The target is a DNA repair REX1-B-like protein from Pyroglyphidae, or possibly one domain of it.

Target sequence: MIQKVFQLQEEREHSLKIFEEGYKIYMTNQSNCNLTKFRQLVTDVTKDFKRISTGMIDVAKYFRHNERDDLAKLIMSLQEEEENRLQLSAKLQMAKKEATDNRDAVPNLWNKVAHLKELYNNSIQMVNECVENLRTETDKISY

Starting minibinder: NNPLIKLVLLFAKYVYVKKAKKNGISAKKAEKDFDKGVEKIREKAPDLSDEEVIEALEEIVEQ

In silico complex, binder last:
């Protein structure tokens, strides 16, 4: 069961990476054709995130019902941090778009981008800490 | 789910405005027209998901 958590997490990291690279490509050339491709990318990645989240919740339920509420709580903490990371990723990209679309490029807009970038980087650290906590508890089980 | 749909709306808005500018419409007017279009779709069909709203607007933008 715990190996399924690590597999699902690797799939989520891959999907997020694909989204971020696809967004960069489509933002370079914002045509009707690329809008259709970007919409399909978002649809596909959203399906992956829903499947992954459901799988994580199912494993947490398994551990909760098998006297391992400690592992279930660690999984749910990972889910909370991943949700925060996704929200910050979207907010950061929207702020970048706003700053580049305003030809005046006022300092307030770029300060918002810088702040969101810091929060996004911190969210990556929080996700990594949650995964490390799960690995530490898994190593104890493997005795 | 919903955060990434907002990015699709922003992308669609940019494409709409770019196309409108080719037809001699100012960027500011085109942005207002797009926002009004999104608002009208949501008012007429408030049960539409963000994805369904985007599909309606994407067809308009693709012309």
């Amino acid at each position: 069961m715990i190996q399924k958590v690590f597999q699902l997490q690797e799939e989520r990291e891959h999907s997020l990476k694909i989204f971020e690279e696809g967004y960069k490509i489509y933002m370079t050339n914002q045509s009707n054709c690329n809008l259709t491709k970007f919409r399909q990318l978002v649809t596909d990645v959203t399906k992956d995130f829903k499947r992954i989240s459901t799988g994580m919740i199912d494993v947490a339920k398994y551990f909760r019902h098998n006297e391992r509420d400690d592992l279930a709580k660690l999984i749910m903490s990972l889910q909370e941090e991943e949700e925060n990371r996704l929200q910050l990723s979207a907010k950061l990209q929207m702020a970048k778009k706003e700053a580049t679309d305003n030809r005046d490029a006022v300092p307030n807009l770029w300060n918002k981008v810088a702040h969101l970038k810091e929060l996004y980087n911190n969210s990556i650290q929080m996700v990594n800490e949650c995964v490390e906590n799960l690995r530490t508890e898994t190593d104890k089980i493997s005795y | 789910n919903n955060p990434l749909i907002k990015l699709v709306l922003l992308f669609a808005k940019y494409v709409y405005v770019k196309k409108a500018k080719k037809n001699g419409i100012s960027a500011k007017k085109a942005e207002k027209d797009f926002d009004k279009g999104v608002e009208k779709i949501r008012e007429k069909a408030p049960d539409l998901s963000d994805e369904e709203v985007i599909e309606a607007l994407e067809e308009i933008v693709e012309q």

All structures and effects described here are computed, and none has been measured by experiment.

## Positions 4 and 21

The first candidate carries L4Q/K21Y, both in the binder's first helix. The starting design, our template, cannot be placed reliably on the target, so Leu4 and Lys21 have no known partners. Will the target be bound less tightly after these mutations?

Yes, the prediction is less tightly. The candidate's placement is also uncertain, and we cannot tell which mutation is responsible.

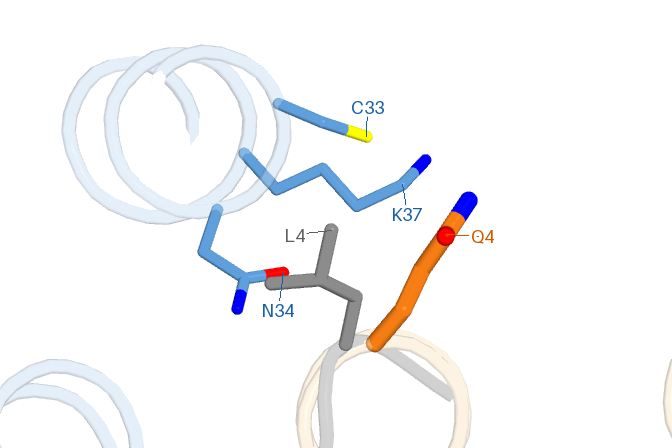
L4Q near target Cys33, Asn34 and Lys37, with the old binder laid onto the new pose, the old side chain gray, the new one orange and target residues blue. The close-ups each come from a single predicted structure, whose polar contacts are dashed; the text goes by what most predictions agree on, which may be fewer bonds.

## Leucine at position 11

Binder Phe11 lies in the same helix, its partners equally unknown. Does F11L do anything to binding at all?

Yes, it is predicted to weaken it. Leucine keeps the hydrophobic character but gives up the flat aromatic ring. That may matter, though the position of the binder remains too uncertain to show why.

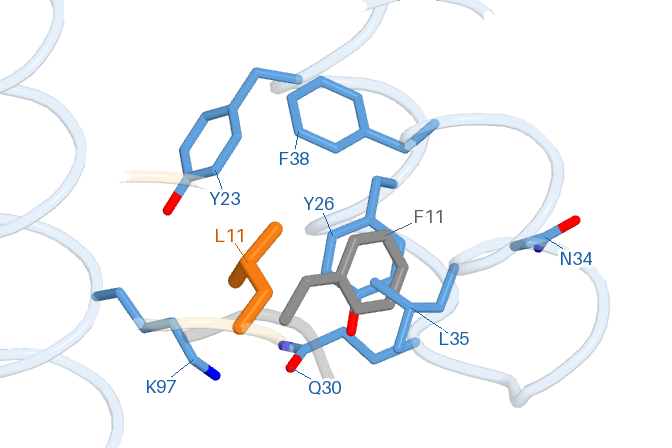
F11L with target residues including Tyr23, Tyr26, Leu35 and Phe38.

## Isoleucine at position 11

The template still has Phe11, with no dependable contacts. What would you predict for complex formation after F11I?

It is predicted to be disfavoured, again without a trustworthy binding arrangement. Two differently branched aliphatic side chains both fall short of phenylalanine, suggesting that hydrophobicity alone is not enough here.

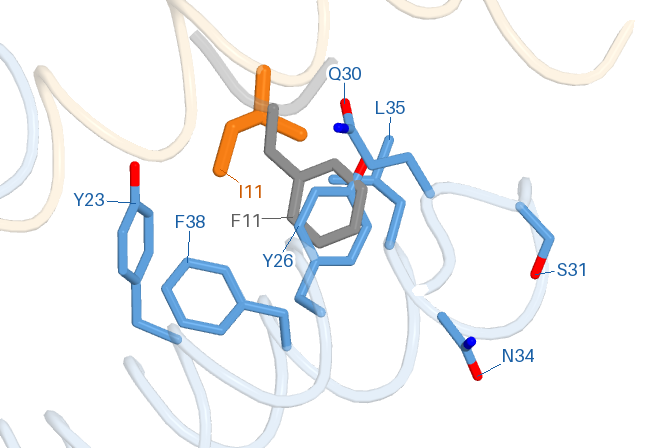
F11I with target residues including Tyr23, Tyr26, Leu35 and Phe38.

## Position 3

P3F puts a large aromatic group at the start of the binder's first helix, where we cannot yet say what Pro3 touches. Should we worry that it might wreck binding?

Yes, binding is predicted to worsen. Proline often suits the first turn of a helix, but there are no reliable contacts to explain the loss.

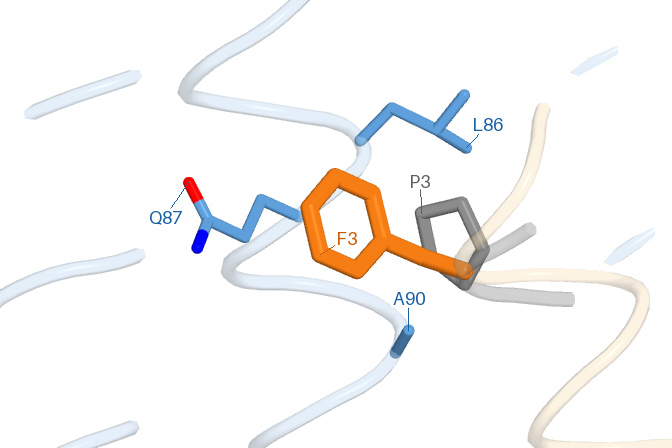
P3F beside target Leu86, Gln87 and Ala90.

## Positions 3 and 54

P3G/I54V shrinks binder Pro3 and also Ile54, in the third helix. Neither has established partners. How is the thermodynamic favourability of binding affected?

It goes down in the prediction, and the placement stays unresolved. Both mutations remove nonpolar surface and glycine adds flexibility, but their effects cannot be separated.

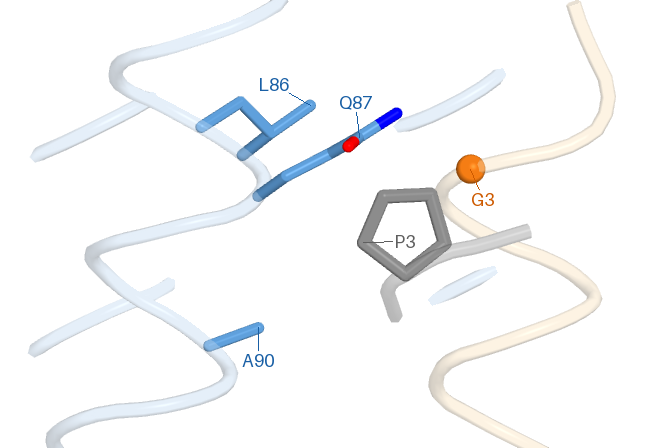
P3G beside target Leu86, Gln87 and Ala90.

## Positions 5 and 14

I5V/Y14K trims Ile5 and replaces aromatic Tyr14 with a positive charge, both in the binder's first helix. Their contacts in the template are unknown. Will the target be bound less tightly?

No, it is predicted to be bound far more tightly, and a credible complex now emerges. Binder Lys14 lies against target Gln30 and Lys97 and forms a salt bridge with Asp101, while binder Val5 makes no lasting contact. The charge pair may help fix the helix in place, although neither mutation is tested alone. This candidate becomes the template.

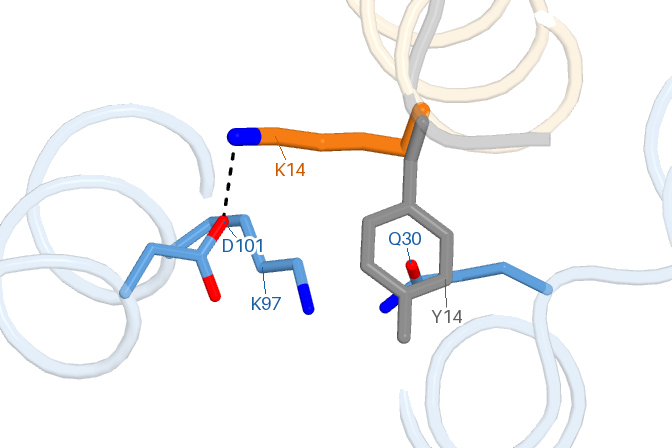
Y14K with target Gln30, Lys97 and Asp101.

## Position 57

Leu57, in the binder's third helix, has no consistent contact with the target. Does L57V do anything to binding at all?

Yes, it is predicted to strengthen it. Val57 does not engage the target either, so contacts do not explain the gain. Perhaps the binder's own helices settle together differently. L57V joins the template.

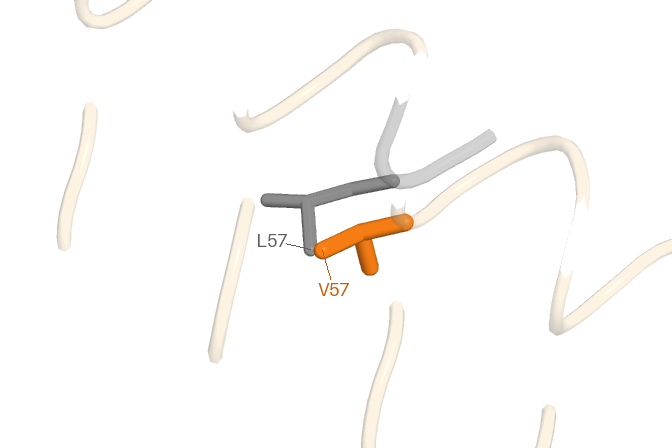
L57V, with no target residue close enough to be drawn.

## Positions 4 and 14

Binder Leu4 rests against target Phe19, Val42 and Leu86. Binder Lys14 meets target Gln30 and Lys97 and pairs with Asp101. What happens to complex formation with L4N/K14R?

It is predicted to be strongly disfavoured, and the binder no longer has a well-defined position. Asparagine brings a polar amide to a hydrophobic patch, a plausible cost that echoes the earlier candidate with Gln4. But arginine changes the shape of the charged group at the same time, so either mutation could contribute. The template stands.

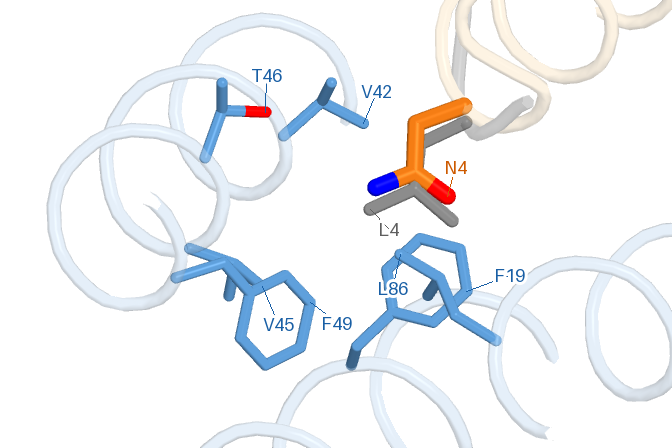
L4N with target residues including Phe19, Val42 and Leu86.

## Position 15

Val15, in the binder's first helix, touches target Gln30, Ser31 and Asn32. Should we worry that the larger side chain of V15L might wreck binding?

No, it seems to leave predicted binding about where it was. Leu15 keeps target Ser31 and Asn32 and trades Gln30 for Leu35. Binder Lys14 and Lys18 stop packing against target Gln30, but Lys18 hydrogen-bonds to its backbone, and binder Lys19 to target Asn32. Gains and losses apparently cancel, and the template keeps Val15.

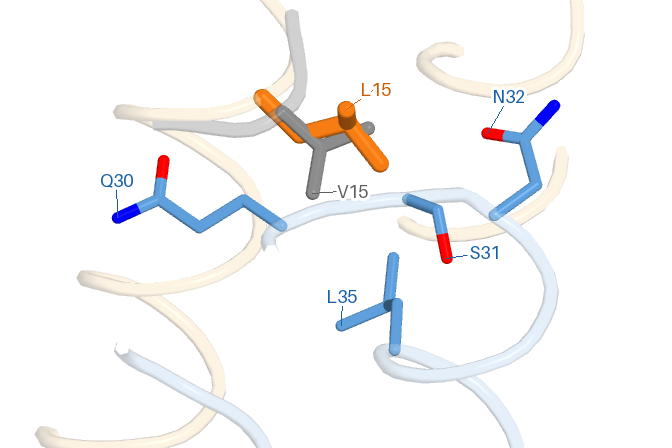
V15L with target Gln30, Ser31, Asn32 and Leu35.

## Tyrosine at position 11

We can now see binder Phe11 nestled among target Tyr26, Met27, Asn34, Leu35 and Phe38. How does adding a hydroxyl, through F11Y, affect the favourability of binding?

It is predicted to go down. Yet Tyr11 keeps those neighbours, adds target Gln30, and hydrogen-bonds to the backbone of Tyr26 and Asn29. Binder Lys18 also swaps its packing against target Gln30 for a backbone hydrogen bond. Stripping water from the hydroxyl may cost more than the new bonds repay. Together with the leucine and isoleucine results, this suggests that the site prefers a plain aromatic ring, and Phe11 stays.

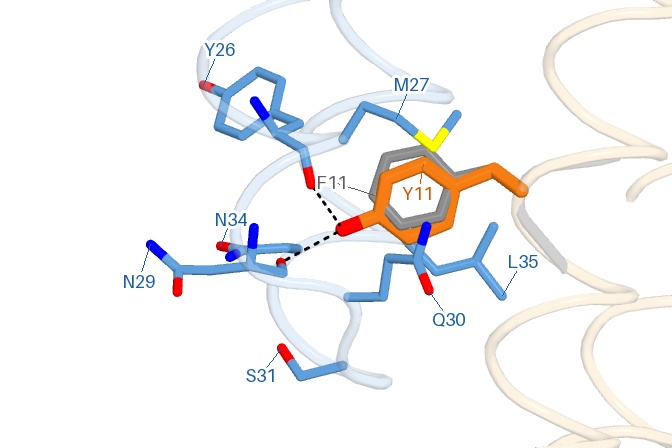
F11Y with target residues including Tyr26, Met27, Asn29 and Leu35.

## Position 54

Binder Ile54 leans on target Arg39 from the third helix. Will the target be bound less tightly after I54L, which only moves a branch of the side chain?

No, more tightly, according to the prediction. Leu54 still meets Arg39. Binder Glu58 gains contact with target Thr36, while binder Lys18 loses target Gln30. Leucine generally suits helices better than isoleucine or valine and may seat this one more comfortably. I54L is carried into the template.

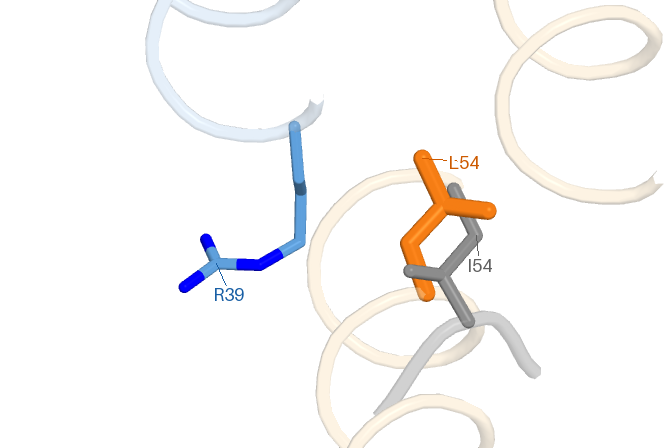
I54L beside target Arg39.

## Position 12

Little Ala12, in the binder's first helix, touches target Leu35. Does A12E do anything to binding at all?

Yes, it is predicted to weaken it greatly. Glu12 still touches Leu35, but contacts shift around it. Binder Lys6, Leu7 and Leu10 lose target Met94, Ala90 and Lys97, respectively. Binder Phe11 gains target Tyr23 and Lys97, and binder Glu51 gains target Thr43. A longer, charged side chain probably fits poorly against Leu35 and nudges the helix out of place. The template keeps alanine.

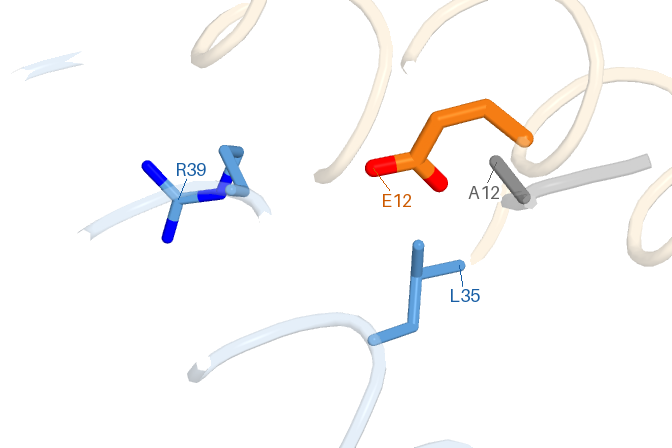
A12E with target Leu35 and Arg39.

## Position 45

Ala45 sits in a binder loop and has no persistent target partner. What do you expect of complex formation after A45G?

It is predicted to be essentially unaffected. Gly45 also stays clear of the target, and a loop can often accommodate glycine's flexibility. The template is unchanged.

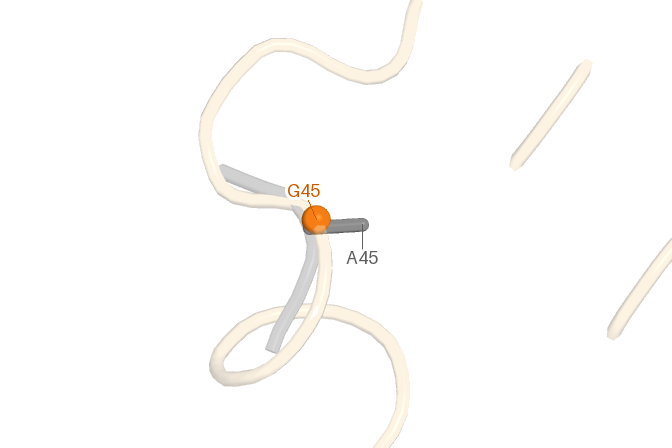
A45G, with no target residue near enough to be drawn.

## Glutamine at 7, lysine at 58

Binder Leu7, in the first helix, is surrounded by target Phe19, Tyr23, Phe38, Ala90, Gln93 and Met94. Binder Glu58, in the third, touches target Leu35, hydrogen-bonds to Thr36 and forms a salt bridge with Arg39. Should we worry about L7Q/E58K?

Yes, binding is predicted to worsen. Gln7 hydrogen-bonds to the backbone of target Ala90 but loses Phe19 and Gln93. Lys58 retains only target Arg39, now as a like charge. Binder Lys6, Leu10 and Lys14 also lose contacts, while Val15 and Leu54 gain some. A polar group in a greasy pocket and charge repulsion are both plausible causes, and neither mutation is kept.

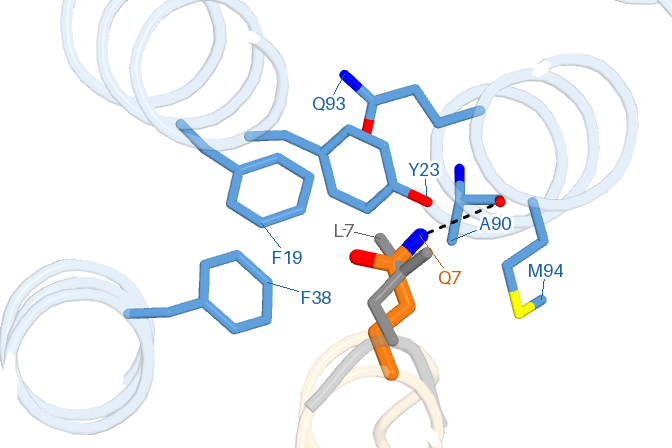
L7Q with target residues including Phe19, Tyr23, Phe38 and Ala90.

## Positions 12 and 58

A12L/E58D enlarges binder Ala12, which touches target Leu35, and shortens binder Glu58, which reaches target Leu35, Thr36 and Arg39. How is the favourability of binding affected?

It is predicted to fall sharply. Despite its size, Leu12 only grazes Leu35. Asp58 preserves the salt bridge to Arg39 but loses Leu35 and Thr36. As with A12E, binder Lys6 and Leu7 lose target Met94 and Ala90, and binder Phe11 gains target Tyr23 and Lys97, this time losing Asn34. The repeated shift suggests crowding at position 12, though aspartate's shorter reach may contribute. The template stays as it is.

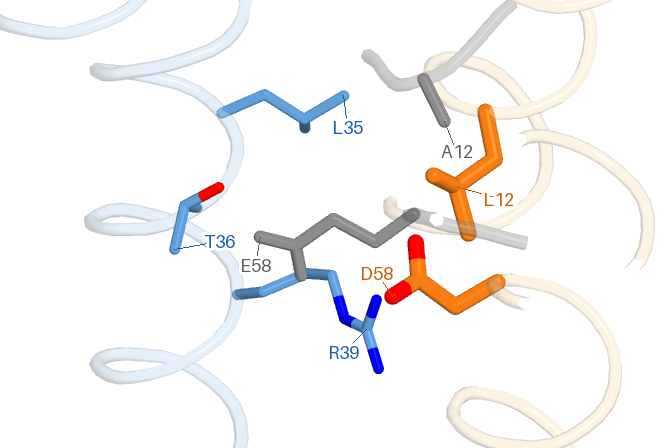
E58D and A12L with target Leu35, Thr36 and Arg39.

## Isoleucine at 7, tyrosine at 58

Binder Leu7 still occupies its largely hydrophobic pocket, and binder Glu58 still bonds to target Thr36 and Arg39. Will the target be bound less tightly after L7I/E58Y?

Yes, far less tightly in the prediction. Ile7 keeps its target neighbours except Gln93. Tyr58 touches target Leu35 and Arg39 and hydrogen-bonds to Thr36, but cannot form the salt bridge. Binder Val61 loses target Leu35, and gains elsewhere, including a salt bridge from binder Lys14 to target Glu98, evidently do not compensate. The missing charge, isoleucine's different branching or both may be responsible. Neither mutation is retained.

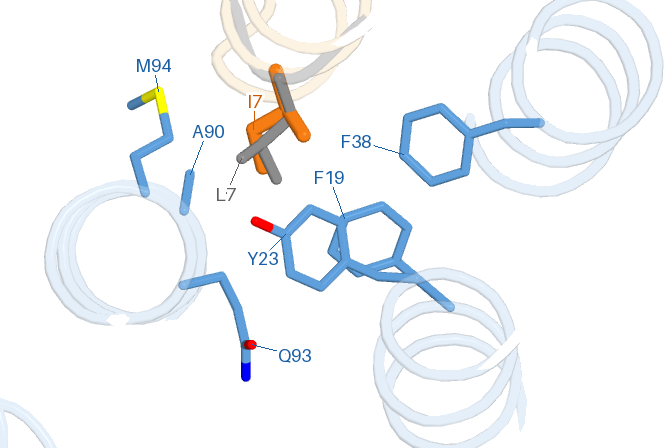
L7I with target residues including Phe19, Tyr23, Phe38 and Met94.

## What the target wants

The best design carries I5V/Y14K/I54L/L57V. It has a confidently modelled interface and is predicted to bind far better than the starting design.

Final sequence: NNPLVKLVLLFAKKVYVKKAKKNGISAKKAEKDFDKGVEKIREKAPDLSDEEVLEAVEEIVEQ

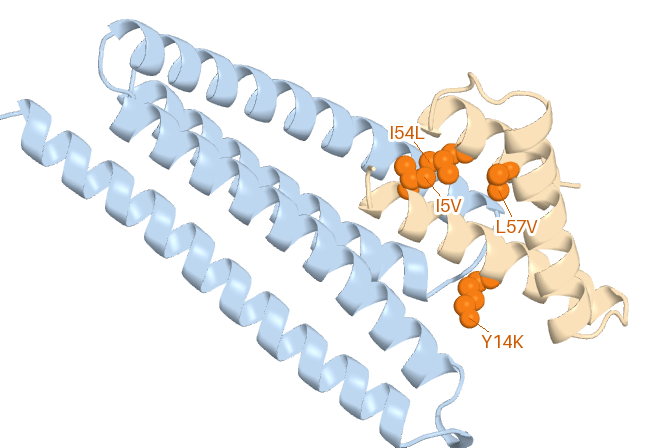
The final complex, with the target pale blue, the binder pale orange and side chains that differ from the start as orange spheres.

The predictions favour a hydrophobic face along the binder's first helix. Pro3 lies by target Leu86 and Ala90, Leu4 and Leu7 share target Phe19, and Val8 meets target Phe38 and Val42. Binder Phe11 supplies an aromatic ring, preferably without a hydroxyl, beside target Tyr26 and Phe38. Binder position 12 appears to need a small side chain, whereas position 15 accepts valine or leucine.

Around that face, the favoured design pairs binder Lys14 with target Asp101. Its third helix brings Leu54 and Glu58 to target Arg39, with glutamate offering both negative charge and the reach to bond with target Thr36. Valine is preferred to leucine at binder position 57, although it lies off the interface.

The predictions argue against bulk or charge at binder position 12 and, less firmly because those mutations come in pairs, against polar side chains at 4 and 7 or giving up glutamate at 58.